# Mutating a minibinder against a DinB-like protein

The starting design is a 66-residue minibinder that rests mainly on its third helix. Its target is a DinB-like domain-containing protein from the Bacteroidota/Chlorobiota group.

Target sequence: MKAENIIRQYDFNLEYAKTLVKDLSDDQMTTIPANGLDNHPAWTIGHLVSGSADLATDLGAEFEMPDDWAELFMRKGPGDPRKPNPDKRKYPSKHLLITELENQHNKVKQLLIGLDKSAFNNPLPWRFGNFMPTLGDVVLFMCINHESMHLGQLAAWRRAMGLESALASMAHNKKPYT

Starting design: MFSKEELEIFEKIKRELEVYLEENGFDISEILPYLKELAKKYFPDETEKKAFSKAYSVFFRQFVEF

Predicted starting complex, target first:
């Protein structure tokens, strides 16, 4: 497994996340347009921040996230009935959410660049360990699958809002600086 | 990455969290102080922040919905 290939996909996911919210007003960031679309953009971006901060600890770094973001953005476990709050005053601004997502992505990328390749094969017990038993599997899942699943839900949210496809825009975007 | 000894400690932390969650339920405001307690118990020679980060990583990997 090559960290470079994972990082390319992770960089794509960051740019896609930014594109998905670029055209949204602050009111739209916390709008819930229908049942089953409760994960509004503010929650989704914050949840991706949380996922990257958590992944950094699996890579041996310290957990670093603003104090109250765990309560806002972490799912509490299987069957957690809580819904994101539609009140924008409960959430950080779009700018702060995206800035922190960029920061966490950069931290994870630096940790991956510094990681010895053999470490990807080390066992790491986790809830999906029966399918994916290694650190490399956790990194792949958290950088790629987890973010893509949530960004796909955000794309469905955009469709419900009557907004154009952000993924179609990615094909015409300039190459990322990374 | 994590040593064999650390992985064994992580298994002990997981088991304590299983018991804790069964008895107390899933409330983040209560779990975070408990993770600090477990961190001190299992990593007493590390800084509070490093020890907490290790205990937190077990909680995240085993019990948090992605």
């Amino acid at each position: 497994m090559k960290a470079e290939n994972i990082i390319r996909q992770y960089d794509f996911n960051l740019e896609y996340a930014k594109t998905l919210v670029k055209d949204l007003s602050d009111d739209q960031m916390t709008t819930i347009p229908a049942n089953g679309l409760d994960n509004h953009p503010a929650w989704t971006i914050g949840h991706l921040v949380s996922g990257s901060a958590d992944l950094a600890t699996d890579l041996g770094a310290e957990f670093e996230m603003p104090d109250d973001w765990a309560e806002l953005f972490m799912r509490k476990g299987p069957g957690d009935p809580r819904k994101p709050n539609p009140d924008k005053r409960k959430y950080p601004s779009k700018h702060l959410l995206i800035t922190e997502l960029e920061n966490q992505h950069n931290k994870v990328k630096q940790l991956l660049i510094g990681l010895d390749k053999s470490a990807f094969n080390n066992p790491l017990p986790w809830r999906f360990g029966n399918f994916m038993p290694t650190l490399g599997d956790v990194v792949l899942f958290m950088c790629i699958n987890h973010e893509s699943m949530h960004l796909g839900q955000l794309a469905a949210w955009r469709r419900a809002m009557g907004l154009e496809s952000a993924l179609a825009s990615m094909a015409h975007n300039k190459k990322p600086y990374t | 990455m994590f040593s064999k000894e650390e992985l064994e400690i992580f298994e002990k932390i997981k088991r304590e969290l299983e018991v804790y969650l069964e008895e107390n339920g899933f409330d983040i405001s209560e779990i975070l102080p408990y993770l600090k307690e477990l961190a001190k118990k299992y990593f007493p020679d590390e800084t509070e922040k490093k020890a907490f980060s290790k205990a937190y990583s077990v909680f995240f990997r085993q019990f948090v919905e992605f």

The binder's third helix lies across the target helix bearing Asp54, Thr57 and Asp58, reaching target loops around Glu62 and Trp126. The binder's N-terminus meets several target leucines, and its Phe26 and Ile28 face the target stretch from Glu71 to Lys76.

Nothing here is measured: all structures and effects on binding are computed. Each step mutates the best design so far, called the incumbent, and is compared with it.

## Step 1: Phe26Glu + Ser57Trp

In the binder, loop residue Phe26 rests against target Lys76, and Ser57 on the third helix touches target Thr57. The prediction for Phe26Glu + Ser57Trp: a far worse binder. Neither new residue can be placed reliably, so contacts offer no explanation and neither mutation can be blamed alone. The pair is dropped.

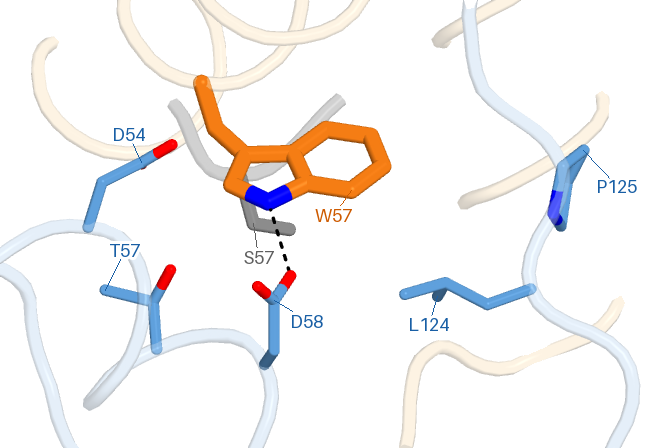
Ser57Trp near target Thr57 and Asp58, with the old side chain gray, the new one orange and target residues blue. Dashes in these pictures mark polar contacts in a single prediction; the discussion ignores those that don't recur across predictions.

## Step 2: Phe26Gln

A neutral amide replaces the ring lying against target Lys76. Phe26Gln is annotated as affinity-reducing in the prediction and is discarded. Gln26 finds no steady partner, and other contacts disappear, including the hydrogen bond from binder Tyr56 to target Asp54. The ring may help seat the whole binder.

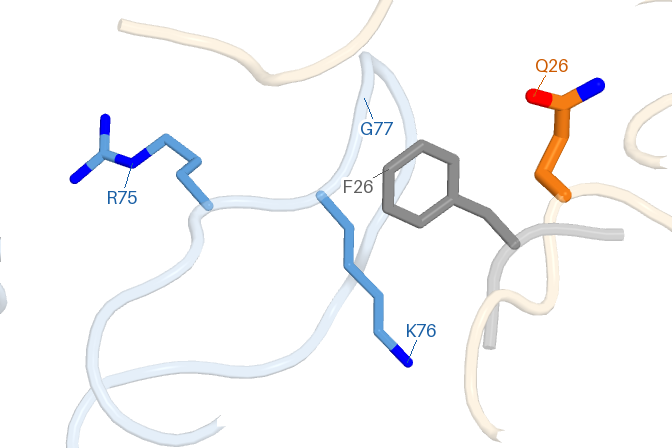
Phe26Gln beside target Arg75, Lys76 and Gly77.

## Step 3: Met1Tyr

Binder Met1 nestles against target Leu59, Leu115 and Leu135. Met1Tyr is expected to leave the complex about as strong as before. The tyrosine touches target Ala119 instead, suggesting that the leucine contacts are replaceable. The incumbent keeps methionine.

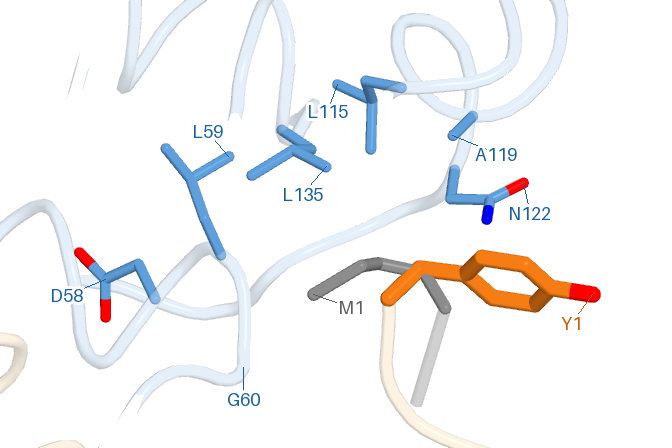
Met1Tyr among target Leu59, Leu115, Ala119 and Leu135.

## Step 4: Gln62Phe

Gln62, late in the binder's third helix, hydrogen-bonds to the backbone of target Pro125 and touches target Trp126. Introduced into the incumbent, Gln62Phe produces a predicted gain in binding and is carried forward. The phenylalanine lies against both target residues. Their rings plausibly suit an aromatic neighbour well enough to repay the lost hydrogen bond.

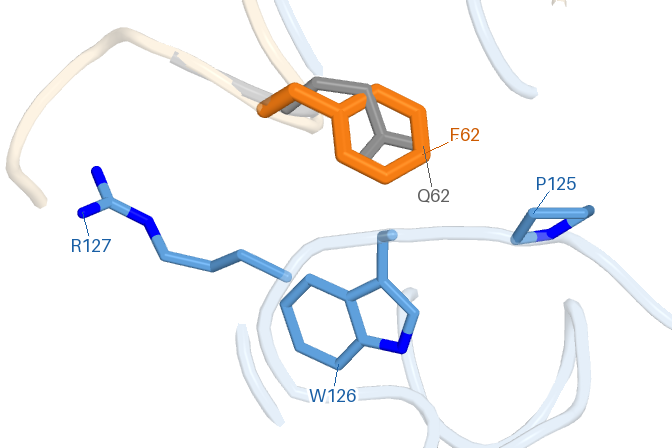
Gln62Phe beside target Pro125, Trp126 and Arg127.

## Step 5: Ser57Met + Phe62Asp

Binder Ser57 touches target Thr57, while Phe62 covers target Pro125 and Trp126. The computed verdict on Ser57Met + Phe62Asp is strongly destabilizing for binding, and the incumbent stands.

Met57 reaches target Thr57 and Asp58, and Asp62 trades the ring contacts for a hydrogen bond to the backbone of target Arg127. Nearby contacts rearrange, with binder Tyr56 losing its bond to target Asp54. Lost aromatic packing, crowding at binder position 57 or both could be responsible.

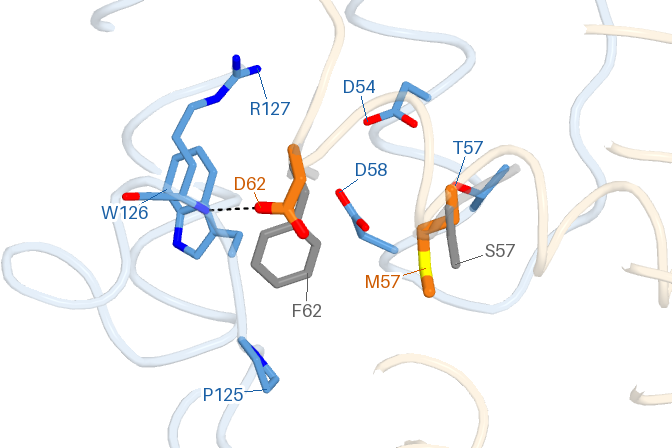
Ser57Met + Phe62Asp with target Thr57, Asp58 and Pro125 to Arg127.

## Step 6: Val64Pro

Val64, in the binder's tail, touches target Met74 and hydrogen-bonds through its backbone to target Arg127. The prediction for Val64Pro: essentially no change in binding. Proline preserves both interactions, probably because it is similarly small and nonpolar and can still accept a backbone hydrogen bond. Valine stays.

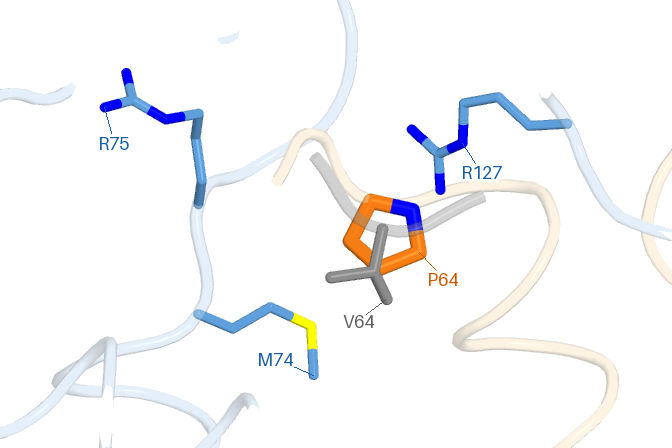
Val64Pro near target Met74, Arg75 and Arg127.

## Step 7: Lys49Leu

Lys49, on the binder's third helix, lies against target Glu62 and forms a salt bridge with it. The computed annotation for Lys49Leu is affinity-neutral, and it is not adopted. Leucine keeps the contact without the charge pairing. The bridge may be worth little, as is common where water competes for charged groups.

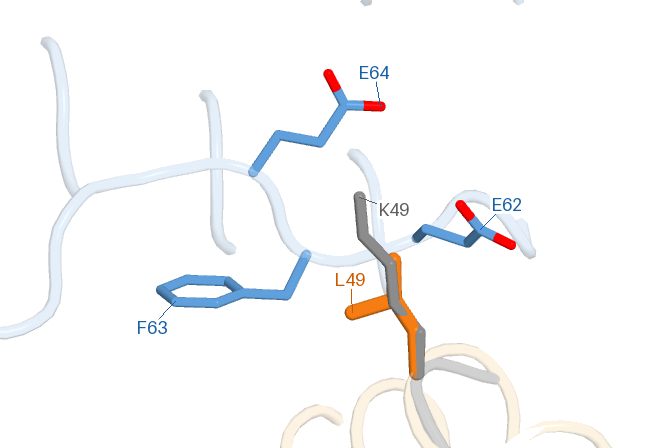
Lys49Leu beside target Glu62, Phe63 and Glu64.

## Step 8: Phe2Asn

Phe2, in the binder's opening loop, contacts target Asp58 and Leu124. Phe2Asn is expected to leave binding roughly unchanged. The asparagine makes no lasting contact, which suggests that the ring contributes little. The incumbent is retained.

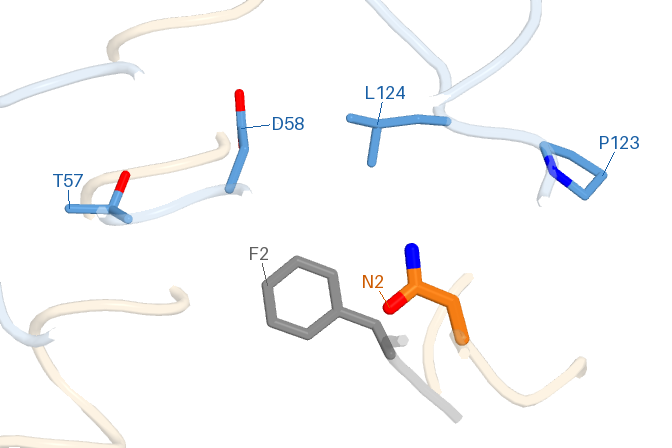
Phe2Asn near target Asp58 and Leu124.

## Step 9: Tyr56His

Tyr56, midway along the binder's third helix, touches target Asp54, Phe63 and Met74 and hydrogen-bonds to the aspartate. In the incumbent, Tyr56His produces a modelled gain in binding and is kept.

Histidine retains the hydrogen bond and the contacts with target Phe63 and Met74. Binder Ser57 gains a hydrogen bond to target Asp58, and binder Phe26 now reaches target Arg75. The smaller ring may let the helix settle more closely.

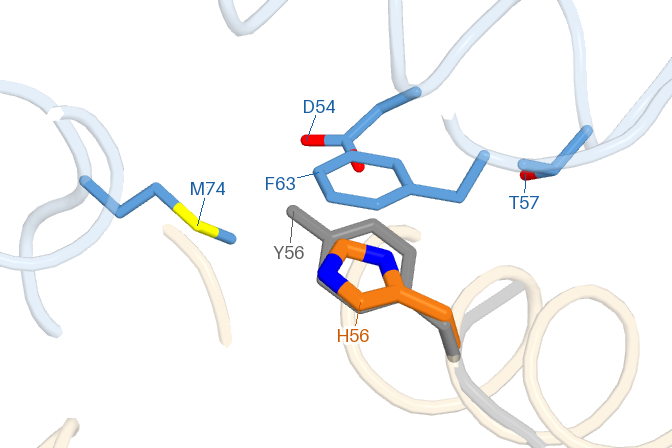
Tyr56His among target Asp54, Phe63 and Met74.

## Step 10: Lys50Met + Phe60Gly

On the same binder helix, Lys50 only grazes target Glu62, while Phe60 presses against target Asp54, Asp58 and Met142. The predicted verdict on Lys50Met + Phe60Gly is stabilizing for binding, and both mutations enter the incumbent.

Met50 makes fuller contact with target Glu62, whereas the new glycine scarcely reaches target Asp54. Removing a bulky nonpolar ring from beside two carboxylates may relieve a mismatch, but this step cannot separate the two mutations.

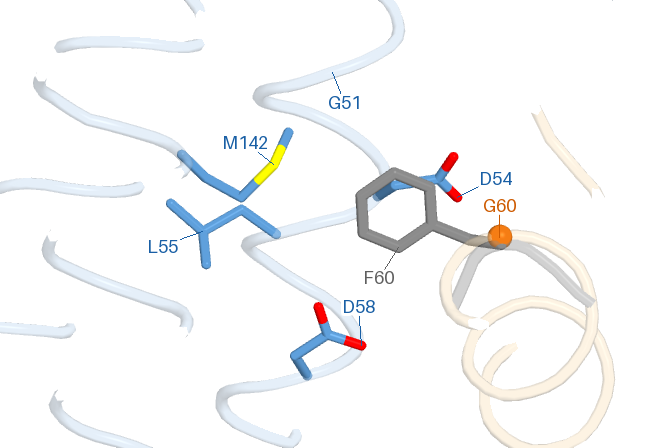
Phe60Gly near target Asp54, Asp58 and Met142.

## Step 11: Phe26Glu + Arg61Glu

Binder Phe26 touches target Arg75 and Lys76. Arg61, on the third helix, forms a salt bridge with target Asp58, lies against target Leu124 and Trp126, and hydrogen-bonds to the target backbone at Pro125 and Arg127. The prediction for Phe26Glu + Arg61Glu: a much worse binder, so the pair is rejected.

Neither glutamate has a dependable modelled position. Charge reversal beside target Asp58 is a plausible cause, but Phe26Glu also features in the large loss of step 1.

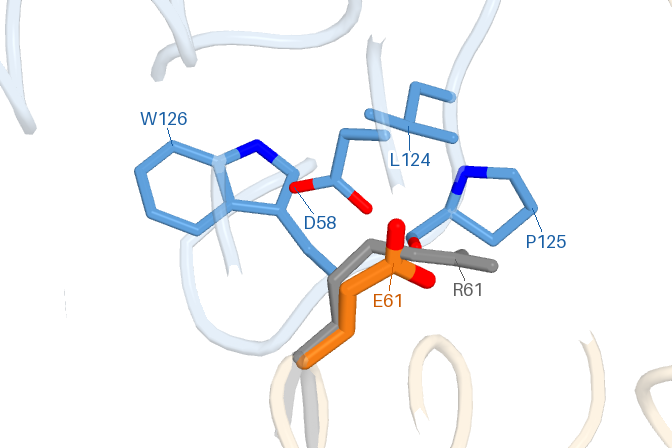
Arg61Glu with target Asp58, Leu124, Pro125 and Trp126.

## Step 12: Lys49Leu + Met50Gln

Binder Lys49 and Met50 both contact target Glu62, the lysine adding a salt bridge. Lys49Leu + Met50Gln is annotated as affinity-neutral by computation and is not kept. Leucine maintains contact without the bridge, and glutamine only brushes the glutamate. Met50 thus seems dispensable, hinting, without proof, that Phe60Gly matters more in step 10.

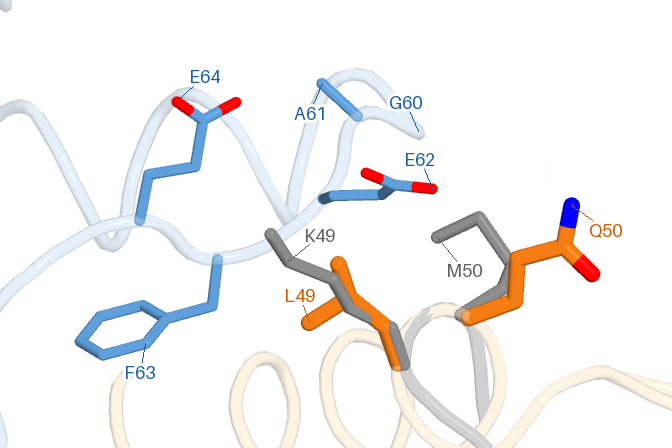
Lys49Leu + Met50Gln along the target loop from Gly60 to Glu64.

## Step 13: Phe66Thr

The binder's C-terminal Phe66 sits among target Trp126, Arg127, Phe128, Phe141 and Met142, its backbone hydrogen-bonded to target His150. Phe66Thr is expected to leave the strength of the complex about the same. Threonine makes only glancing contacts, so the structure does not explain this tolerance. Phenylalanine remains.

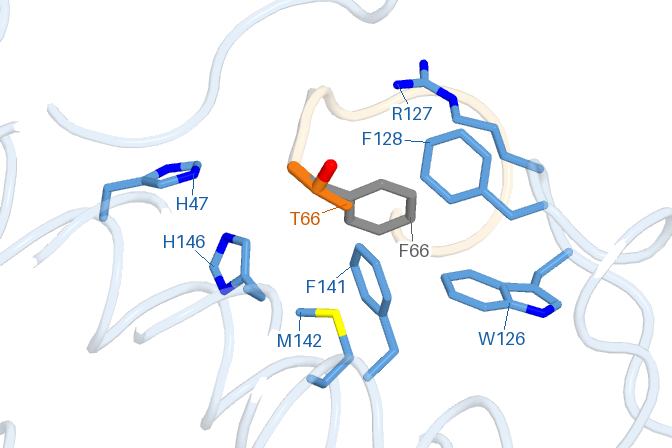
Phe66Thr among target Trp126, Phe128, Phe141 and Met142.

## Step 14: Lys49Arg

Another positive side chain replaces the binder lysine paired with target Glu62. Introduced into the incumbent, Lys49Arg produces no net change in predicted binding. Arginine reproduces both contact and salt bridge, and, taken with the leucine result, this suggests a permissive position. Lysine stays.

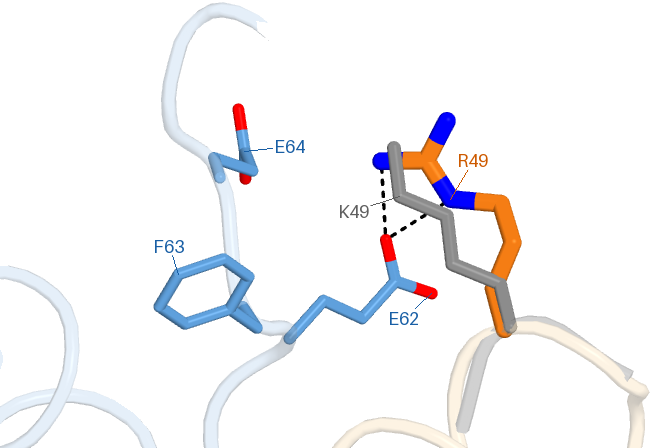
Lys49Arg beside target Glu62, Phe63 and Glu64.

## Step 15: Phe26Asp

A short acidic side chain replaces the binder ring resting on target Arg75 and Lys76. The computed verdict on Phe26Asp is destabilizing for binding, and it is discarded.

Asp26 still touches target Lys76 and gains a backbone hydrogen bond to it, but sits close to target Asp80. Repulsion may contribute, although neutral glutamine also fares worse at this position, pointing to loss of the ring as the shared cause.

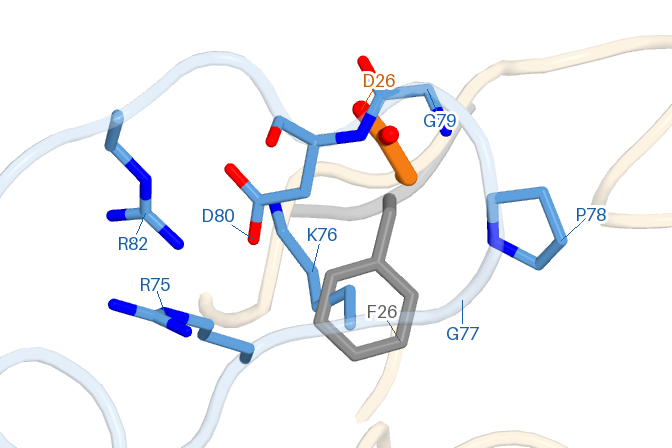
Phe26Asp near target Arg75, Lys76 and Asp80.

## Step 16: Ile28His

Ile28, on the binder's second helix, leans on target Ala70 and Glu71. The prediction for Ile28His: a worse binder, so isoleucine stays. Histidine contacts target Lys76 instead, while binder Phe26 loses target Arg75 and binder Phe59 loses target Met74. The polar ring probably disturbs the packing along this edge.

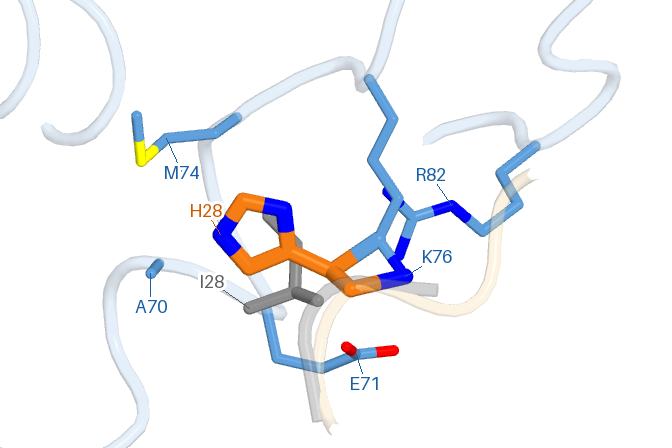
Ile28His with target Ala70, Glu71, Met74 and Lys76.

## What this target wants from a binder

The best design carries Lys50Met + Tyr56His + Phe60Gly + Gln62Phe. It is predicted to bind far better than the start, with a confidently modelled interface.

Final design: MFSKEELEIFEKIKRELEVYLEENGFDISEILPYLKELAKKYFPDETEKMAFSKAHSVFGRFFVEF

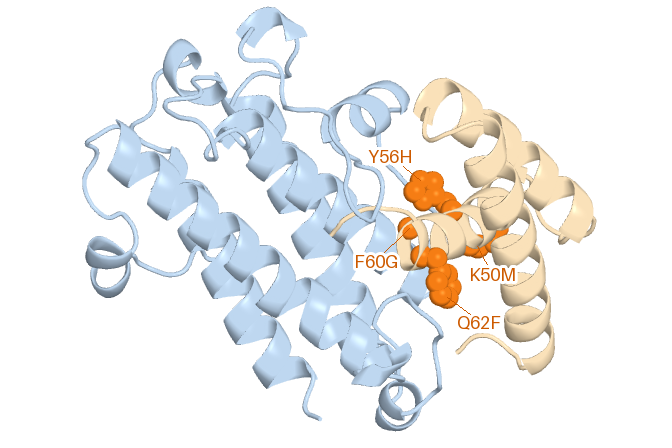
The final complex, with the target pale blue, the binder pale orange and side chains that differ from the start as orange spheres.

The predictions favor an interface centred on the binder's third helix: histidine at 56 to bond with target Asp54, and phenylalanine at 62 against target Pro125 and Trp126. On the weaker evidence of paired mutations, they also favor a small serine at binder position 57, glycine at 60 and arginine at 61, all near the target's acidic helix. Along the edge, they favor hydrophobic side chains, with binder Phe26 against target Arg75 and Lys76, and binder Ile28 against target Ala70 and Glu71.

Binder positions 1, 2, 49, 50, 64 and 66 tolerate the replacements tried, sometimes despite lost contacts. The predictions argue against polar or acidic residues at binder position 26 and histidine at 28 and, less certainly, against bulk at 57 and negative charge at 61 or 62.